The target here is an XRE family transcriptional regulator from Pseudomonas, or possibly one domain of it; proteins of this family typically bind DNA through a helix-turn-helix fold. The binder is a nanobody, a single antibody domain that reaches its target mainly through three loops, CDR1 to CDR3. The structures and the outcomes below are all computed, not measured, and no experiment has yet checked any of them.

Target sequence: MKRQDCVSCGMHNAMHWFEDRNFEVDFKALKKSVPRLSGWQCEACSEIELDPESAQRYSDASDELVYQSRREVANEMKRIRRKLHFTQRAAVELLSGGGHNAFSRYERAEIDPPKPLFVLMHLLDRHPELVEDIKSISEGKAPWHPPSPREGKHSLT

Starting nanobody: QVQLQESGGGLVQAGGSLRLSCAASGSISDFNRMDWDRQAPGKQRELVATIVPEGILSYADSVKGRFTISRDNAKNTVYLQMNSLKPEDTAVYYCNARDPTYGYGSKTYWGQGTQVTVSS

Residues are numbered sequentially along each chain. The site on the target combines two strands, around Phe23 to Phe27 and Glu47 to Leu50, with helices that present Ala55, Tyr58, Ser62, Asp63, Val66 and Arg70. Greasy and aromatic patches therefore sit among several acids. In the starting model, the binder's CDR2 lay along Glu47 to Leu50 and Tyr58, CDR1 reached Phe27 and Gln56, and CDR3 sat near Asp63, Val66 and Arg70. Each design below changed the baseline, meaning the best design so far.

The first design carried Pro100Arg, in CDR3. Pro100 had packed against the target's Asp63 and Val66. The design was predicted to bind worse than the baseline, which stayed as it was. Arg100 came only loosely near Phe27 and Val66, and the binder's Pro53 lost its packing on Tyr58 and Ser62, though Glu54 gained a hydrogen bond to Tyr58. A long, charged side chain was probably a poor replacement for a compact, nonpolar one beside Val66.

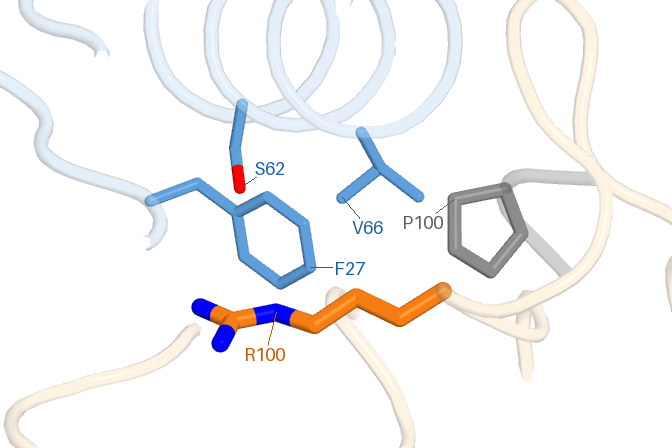
Pro100Arg near the target's Phe27, Ser62 and Val66, with the old side chain in gray, the new one in orange, the target's residues in blue, and the old binder laid onto the new pose. These views use one predicted model apiece and draw its polar contacts as dashes; the description keeps to bonds found in a majority of the models.

Next came Ser58Thr, in CDR2. The Ser58 side chain had made a hydrogen bond to the backbone of the target's Leu50. With threonine there, the binder plausibly bound much worse, according to the model, and the baseline was kept. The prediction no longer settled on a reliable placement, so there were no new contacts to read. Threonine keeps the hydroxyl, so its extra bulk may have been the problem.

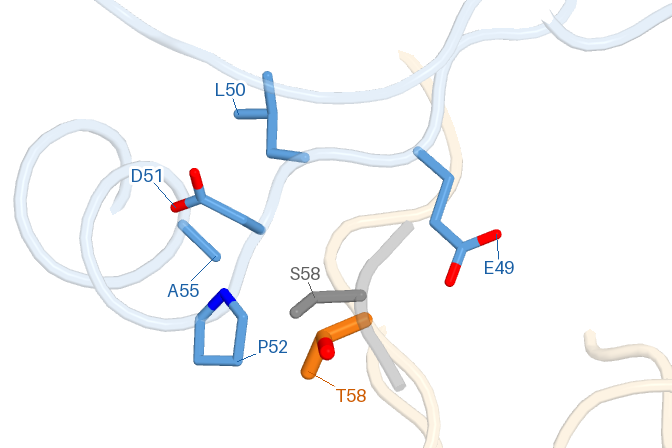
Ser58Thr near the target's Glu49, Leu50, Asp51, Pro52 and Ala55.

Glu54Asn was also in CDR2, where Glu54 had made only slight contact with the target's Tyr58. The predicted interaction gained strength over the baseline, and this design became the new baseline. Asn54 formed a hydrogen bond to Tyr58, which is the likeliest reason for the gain.

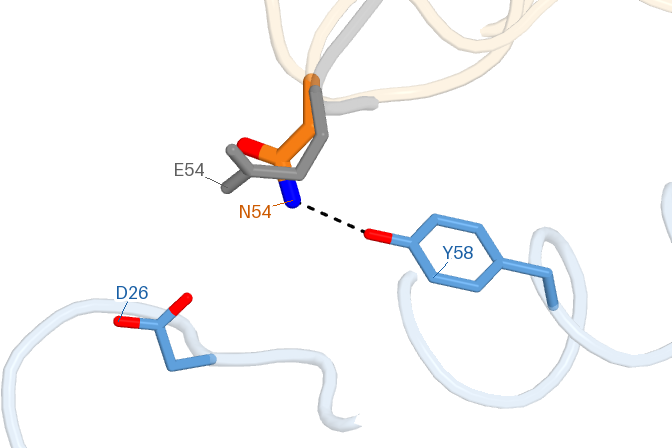
Glu54Asn near the target's Asp26 and Tyr58.

The following design paired Pro53Gly with Ser58Arg, both in CDR2. Pro53 had packed on Ser62, while Ser58 held its hydrogen bond to the Leu50 backbone. With both substitutions, the binder was expected to bind far less avidly, and the baseline stood. Gly53 had no lasting contact, and Arg58 packed on Ala55 instead of bonding to Leu50. Arg33 lost its hydrogen bond to Gln56 and Arg98 its salt bridge with Asp60, while Asn32 gained packing on Phe27. Arginine's size may have been too much at position 58, but the pair cannot be separated.

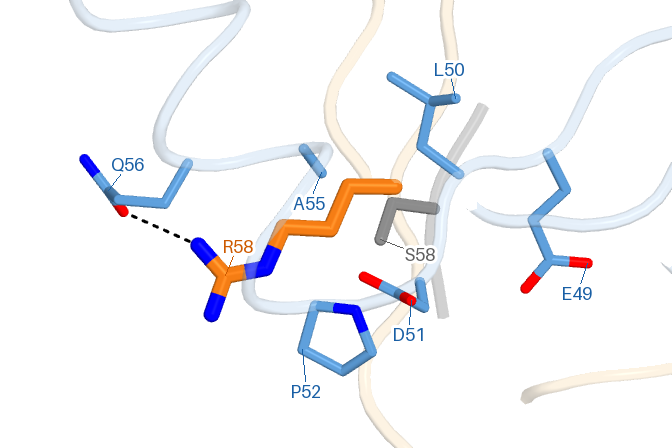
Ser58Arg near the target's Glu49, Leu50, Asp51, Pro52, Ala55 and Gln56.

Ser58Asn was then combined with Arg98Lys in CDR3. Ser58 had its bond to the Leu50 backbone, and Arg98 formed salt bridges with the target's Asp60 and Asp63. With this pair, predicted binding weakened sharply, and the baseline did not change. The model gave no dependable placement for either new residue. Lysine preserves the positive charge, so the larger side chain at position 58 is a reasonable suspect, though not a proven one.

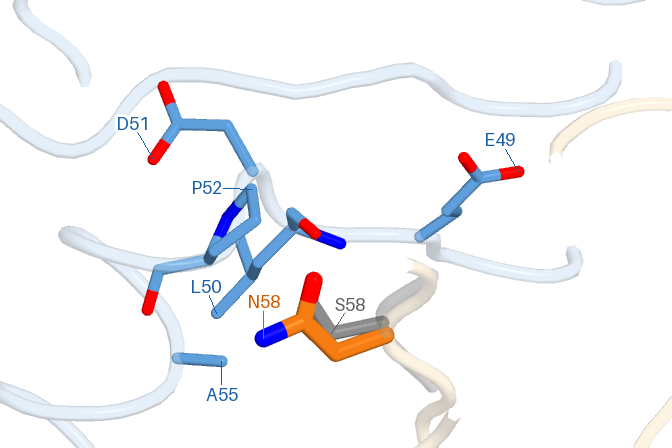
Ser58Asn near the target's Glu49, Leu50, Asp51, Pro52 and Ala55, with the variant laid onto the earlier design's pose.

Another double design joined Ser58Val to Pro100Ser. Besides the Ser58 bond to Leu50, it altered Pro100, which packed on Asp63 and Val66 and made a backbone hydrogen bond to Arg70. It was predicted to be far worse than the baseline, which was retained. Again no trustworthy pose emerged. Valine's side chain cannot form the lost hydrogen bond, which may explain part of the drop; the share due to Pro100Ser is unknown.

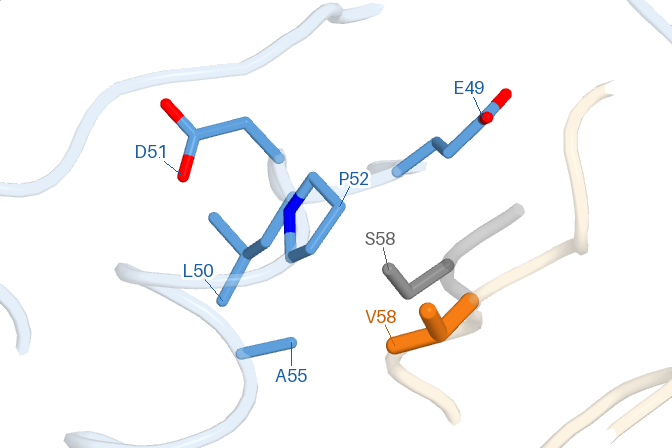
Ser58Val near the target's Glu49, Leu50, Asp51, Pro52 and Ala55.

Tyr59Glu changed the end of CDR2, where Tyr59 had packed on the target's Val7 and Glu49. The modelled binder plausibly bound much worse, so the baseline remained. The placement could not be relied on here either. A likely reason is charge: the substitution put one acid close to another, Glu49.

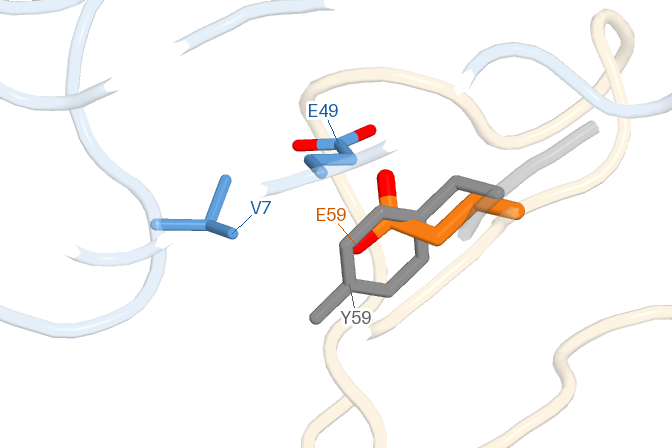
Tyr59Glu near the target's Val7 and Glu49.

Arg33Lys, in CDR1, replaced a residue that had made a hydrogen bond to the target's Gln56. The predicted interaction lost strength against the baseline, which was kept. Lys33 only grazed Gln56 and Ser59, and in CDR3 the salt bridge from Asp99 to Arg70 and the backbone hydrogen bond from Pro100 to Arg70 both disappeared. Positive charge alone seems not to replace arginine's hydrogen bond.

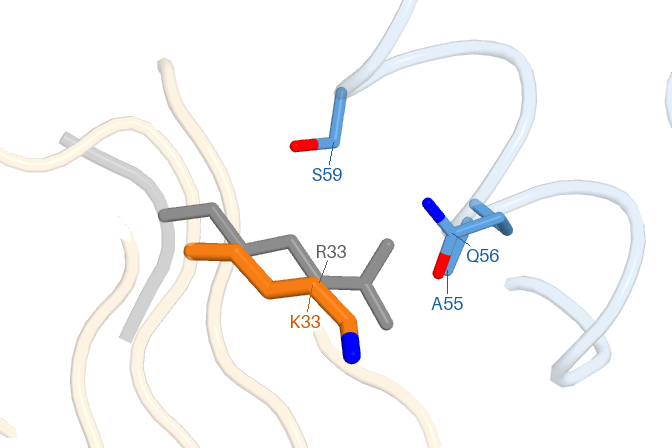
Arg33Lys near the target's Ala55, Gln56 and Ser59.

Tyr104Asp, in CDR3, altered a side chain that had only skimmed the target's Tyr67 and Arg71. With it, the binder was expected to bind about as before, and the baseline was left unchanged. Asp104 made no lasting contact with the target. Tyr104 probably had little to lose.

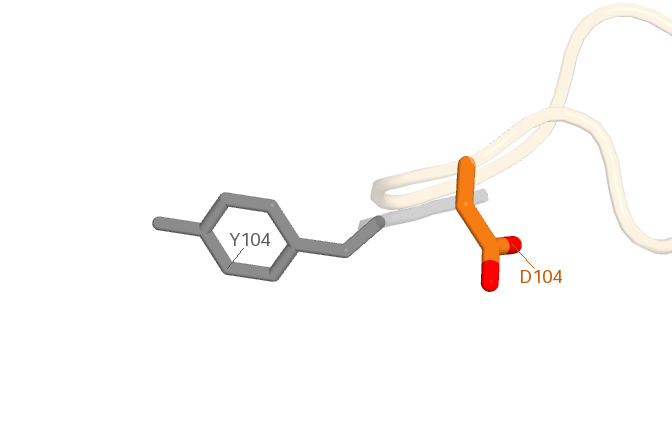
Tyr104Asp with the old binder laid onto the new pose, where no target residue is close enough to be drawn.

Tyr59Lys came together with Thr101Val in CDR3. Tyr59 had packed on Val7 and Glu49, while Thr101 had only a faint contact with Tyr67. With both in place, predicted binding improved, and the pair was carried forward as the new baseline. Lys59 packed on Glu49 and formed a salt bridge with it, whereas Val101 came only lightly near Arg70 and Glu110. Leu57 also gained packing on Glu49, and Thr68 a hydrogen bond to Ser8. Opposite charges at position 59 are a plausible reason, but the two substitutions were not tested apart.

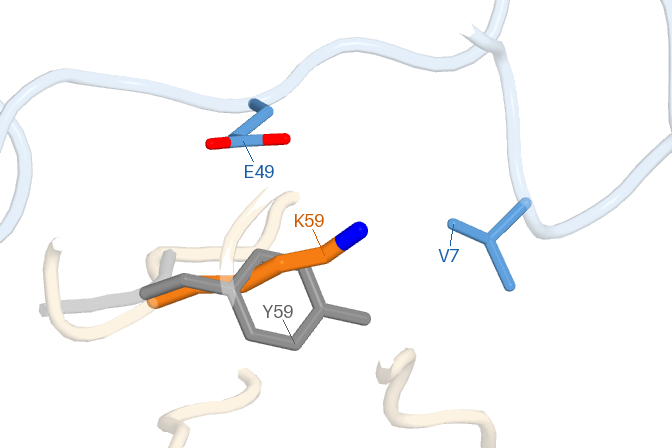
Tyr59Lys near the target's Val7 and Glu49.

The next design combined Phe31Leu in CDR1 with Ile56Pro in CDR2. Phe31 had packed on the target's Phe27, and Ile56 on Phe23, Ile48, Leu50 and Tyr58. The pair was predicted to be far worse than the baseline, which stayed in place. Leu31 had no steady contact, and Pro56 lost Phe23 while keeping its other three partners. Pro53's packing on Ser62 and the hydrogen bonds from Asn54 to Tyr58 and Thr68 to Ser8 also went. Losing an aromatic side chain opposite Phe27 may have contributed, but neither substitution can be blamed alone.

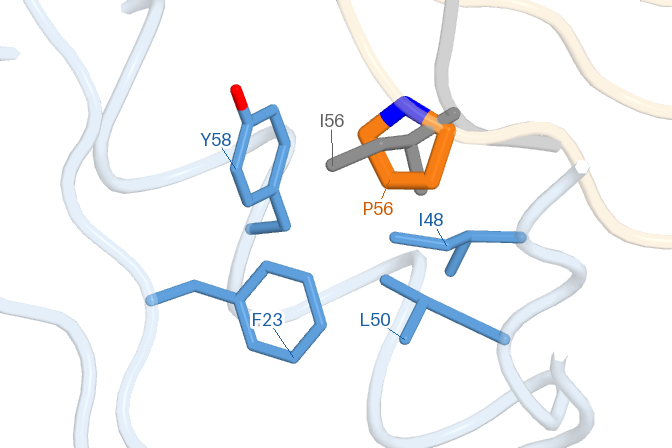
Ile56Pro near the target's Phe23, Ile48, Leu50 and Tyr58.

Asn54Leu was tried with Pro100Val. Asn54 had its hydrogen bond to Tyr58, and Pro100 its packing on Asp63 and Val66. By the model's estimate, the binder plausibly bound much worse, and the baseline held. The whole pose shifted. Leu54 packed on Phe23, Ile48 and Tyr58, while Val100 was left with a faint contact to Lys28. Ile56 gave up Phe23 but gained packing on Glu49 and backbone hydrogen bonds with Ile48 and Leu50; Arg33 lost Gln56 and Pro53 lost Ser62. Trading a polar side chain for a greasy one at position 54 may have favored the shift.

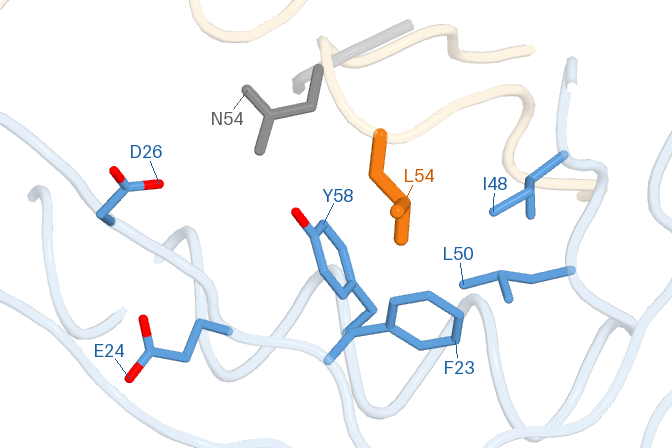
Asn54Leu near the target's Phe23, Glu24, Asp26, Ile48, Leu50 and Tyr58.

Pro100Val was then examined alone, against the same Pro100 packing on Asp63 and Val66. The predicted interaction was weaker than the baseline's, which was kept, but the drop was smaller than for the pair. Val100 still packed on Asp63 and Val66, added Tyr67, and made a backbone hydrogen bond to Arg70. These contacts do not explain the loss.

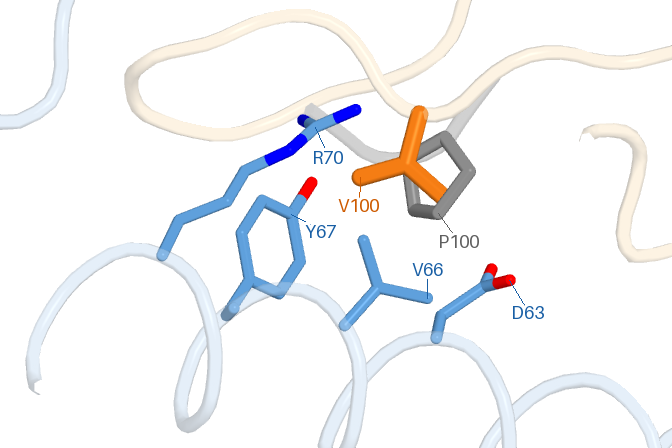
Pro100Val near the target's Asp63, Val66, Tyr67 and Arg70.

Arg33Ala removed most of the side chain that had made a hydrogen bond to Gln56. The binder was predicted to bind less avidly, and the baseline was unchanged. Ala33 came only slightly near Ser59. Alanine's side chain is too short and nonpolar to replace the lost hydrogen bond, which probably accounts for the result.

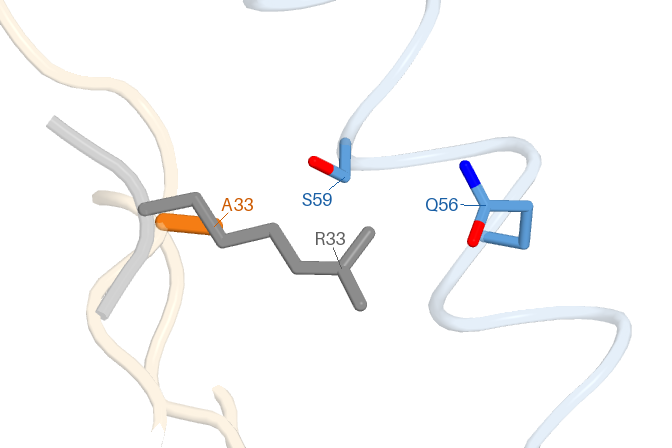
Arg33Ala near the target's Gln56 and Ser59.

Val52Ala trimmed a CDR2 side chain that had packed on the target's Tyr58 and Ser59. Predicted binding held roughly steady, and the baseline was not replaced. Ala52 kept only a light contact with Tyr58, and Pro53 lost its packing on Ser62. Arg33 exchanged its hydrogen bond to Gln56 for one to Ser59, which may have partly offset the smaller side chain.

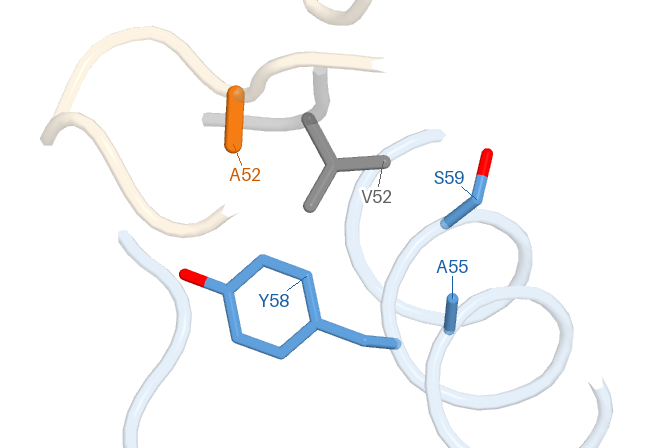
Val52Ala near the target's Ala55, Tyr58 and Ser59.

Val52Leu was paired with Leu57Val, both in CDR2. Val52 had packed on Tyr58 and Ser59; Leu57 had packed on Glu47 and Glu49 and shared backbone hydrogen bonds with Ile48 and Leu50. The design was predicted to be better than the baseline and took its place. Leu52 kept its partners and added Ala55, while Val57 preserved all of Leu57's contacts. Phe31 gained packing on Val25, Arg33 a hydrogen bond to Ser59, and Pro53 a backbone hydrogen bond to Tyr58, although Thr68 lost its bond to Ser8. The larger nonpolar side chain at position 52 may have helped, but the pair was not split.

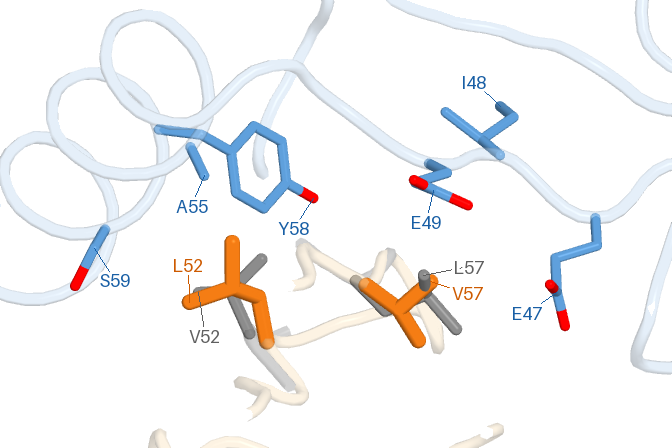
Val52Leu and Leu57Val near the target's Glu47, Ile48, Glu49, Ala55, Tyr58 and Ser59.

Tyr102Ser, in CDR3, replaced a side chain that had packed on the target's Glu110. In the model, the binder plausibly bound about the same, so the baseline stayed. Ser102 had no steady contact with the target. The packing on Glu110 seems to have contributed little.

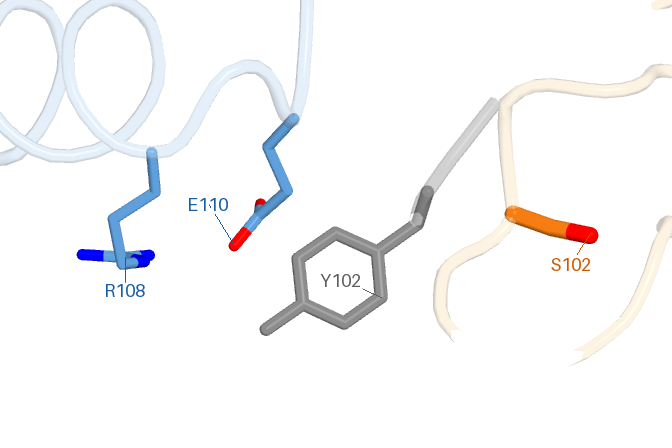
Tyr102Ser near the target's Arg108 and Glu110.

The best design overall was therefore the one that carried Glu54Asn, Tyr59Lys, Thr101Val, Val52Leu and Leu57Val together. It was predicted to bind far better than the starting nanobody.

Best design: QVQLQESGGGLVQAGGSLRLSCAASGSISDFNRMDWDRQAPGKQRELVATILPNGIVSKADSVKGRFTISRDNAKNTVYLQMNSLKPEDTAVYYCNARDPVYGYGSKTYWGQGTQVTVSS

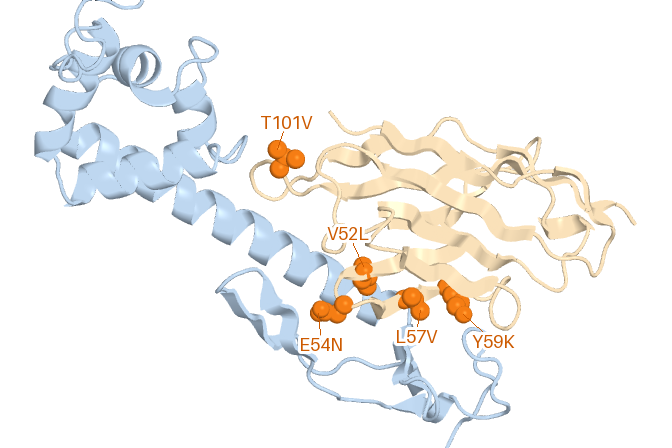
The whole complex, with the target in pale blue, the binder in pale orange, and the side chains that differ from the start as orange spheres.

What does this target want from a binder? The predictions favor a CDR2 that lies along Glu47 to Leu50 and Tyr58. Position 58 should stay a small serine bonded to the Leu50 backbone: every replacement was larger and fared far worse, though only threonine was tested alone. Position 59 faces Glu49, so a positive side chain looks suitable and an acid should be avoided. Position 54 favors a neutral, polar asparagine that can reach Tyr58; leucine there did badly, but only alongside another change. At position 52, a nonpolar side chain large enough to cover Tyr58, Ser59 and Ala55 looks promising, though the gain came with Leu57Val.

Outside CDR2, the predictions favor arginine at position 33, where both lysine and alanine were worse, and proline at position 100, where arginine and valine each did worse alone. Keeping Phe31 and Ile56 against the target's greasy patches is prudent, since changing both together was costly. Tyr102 and Tyr104 look more tolerant, which makes them reasonable places to explore further.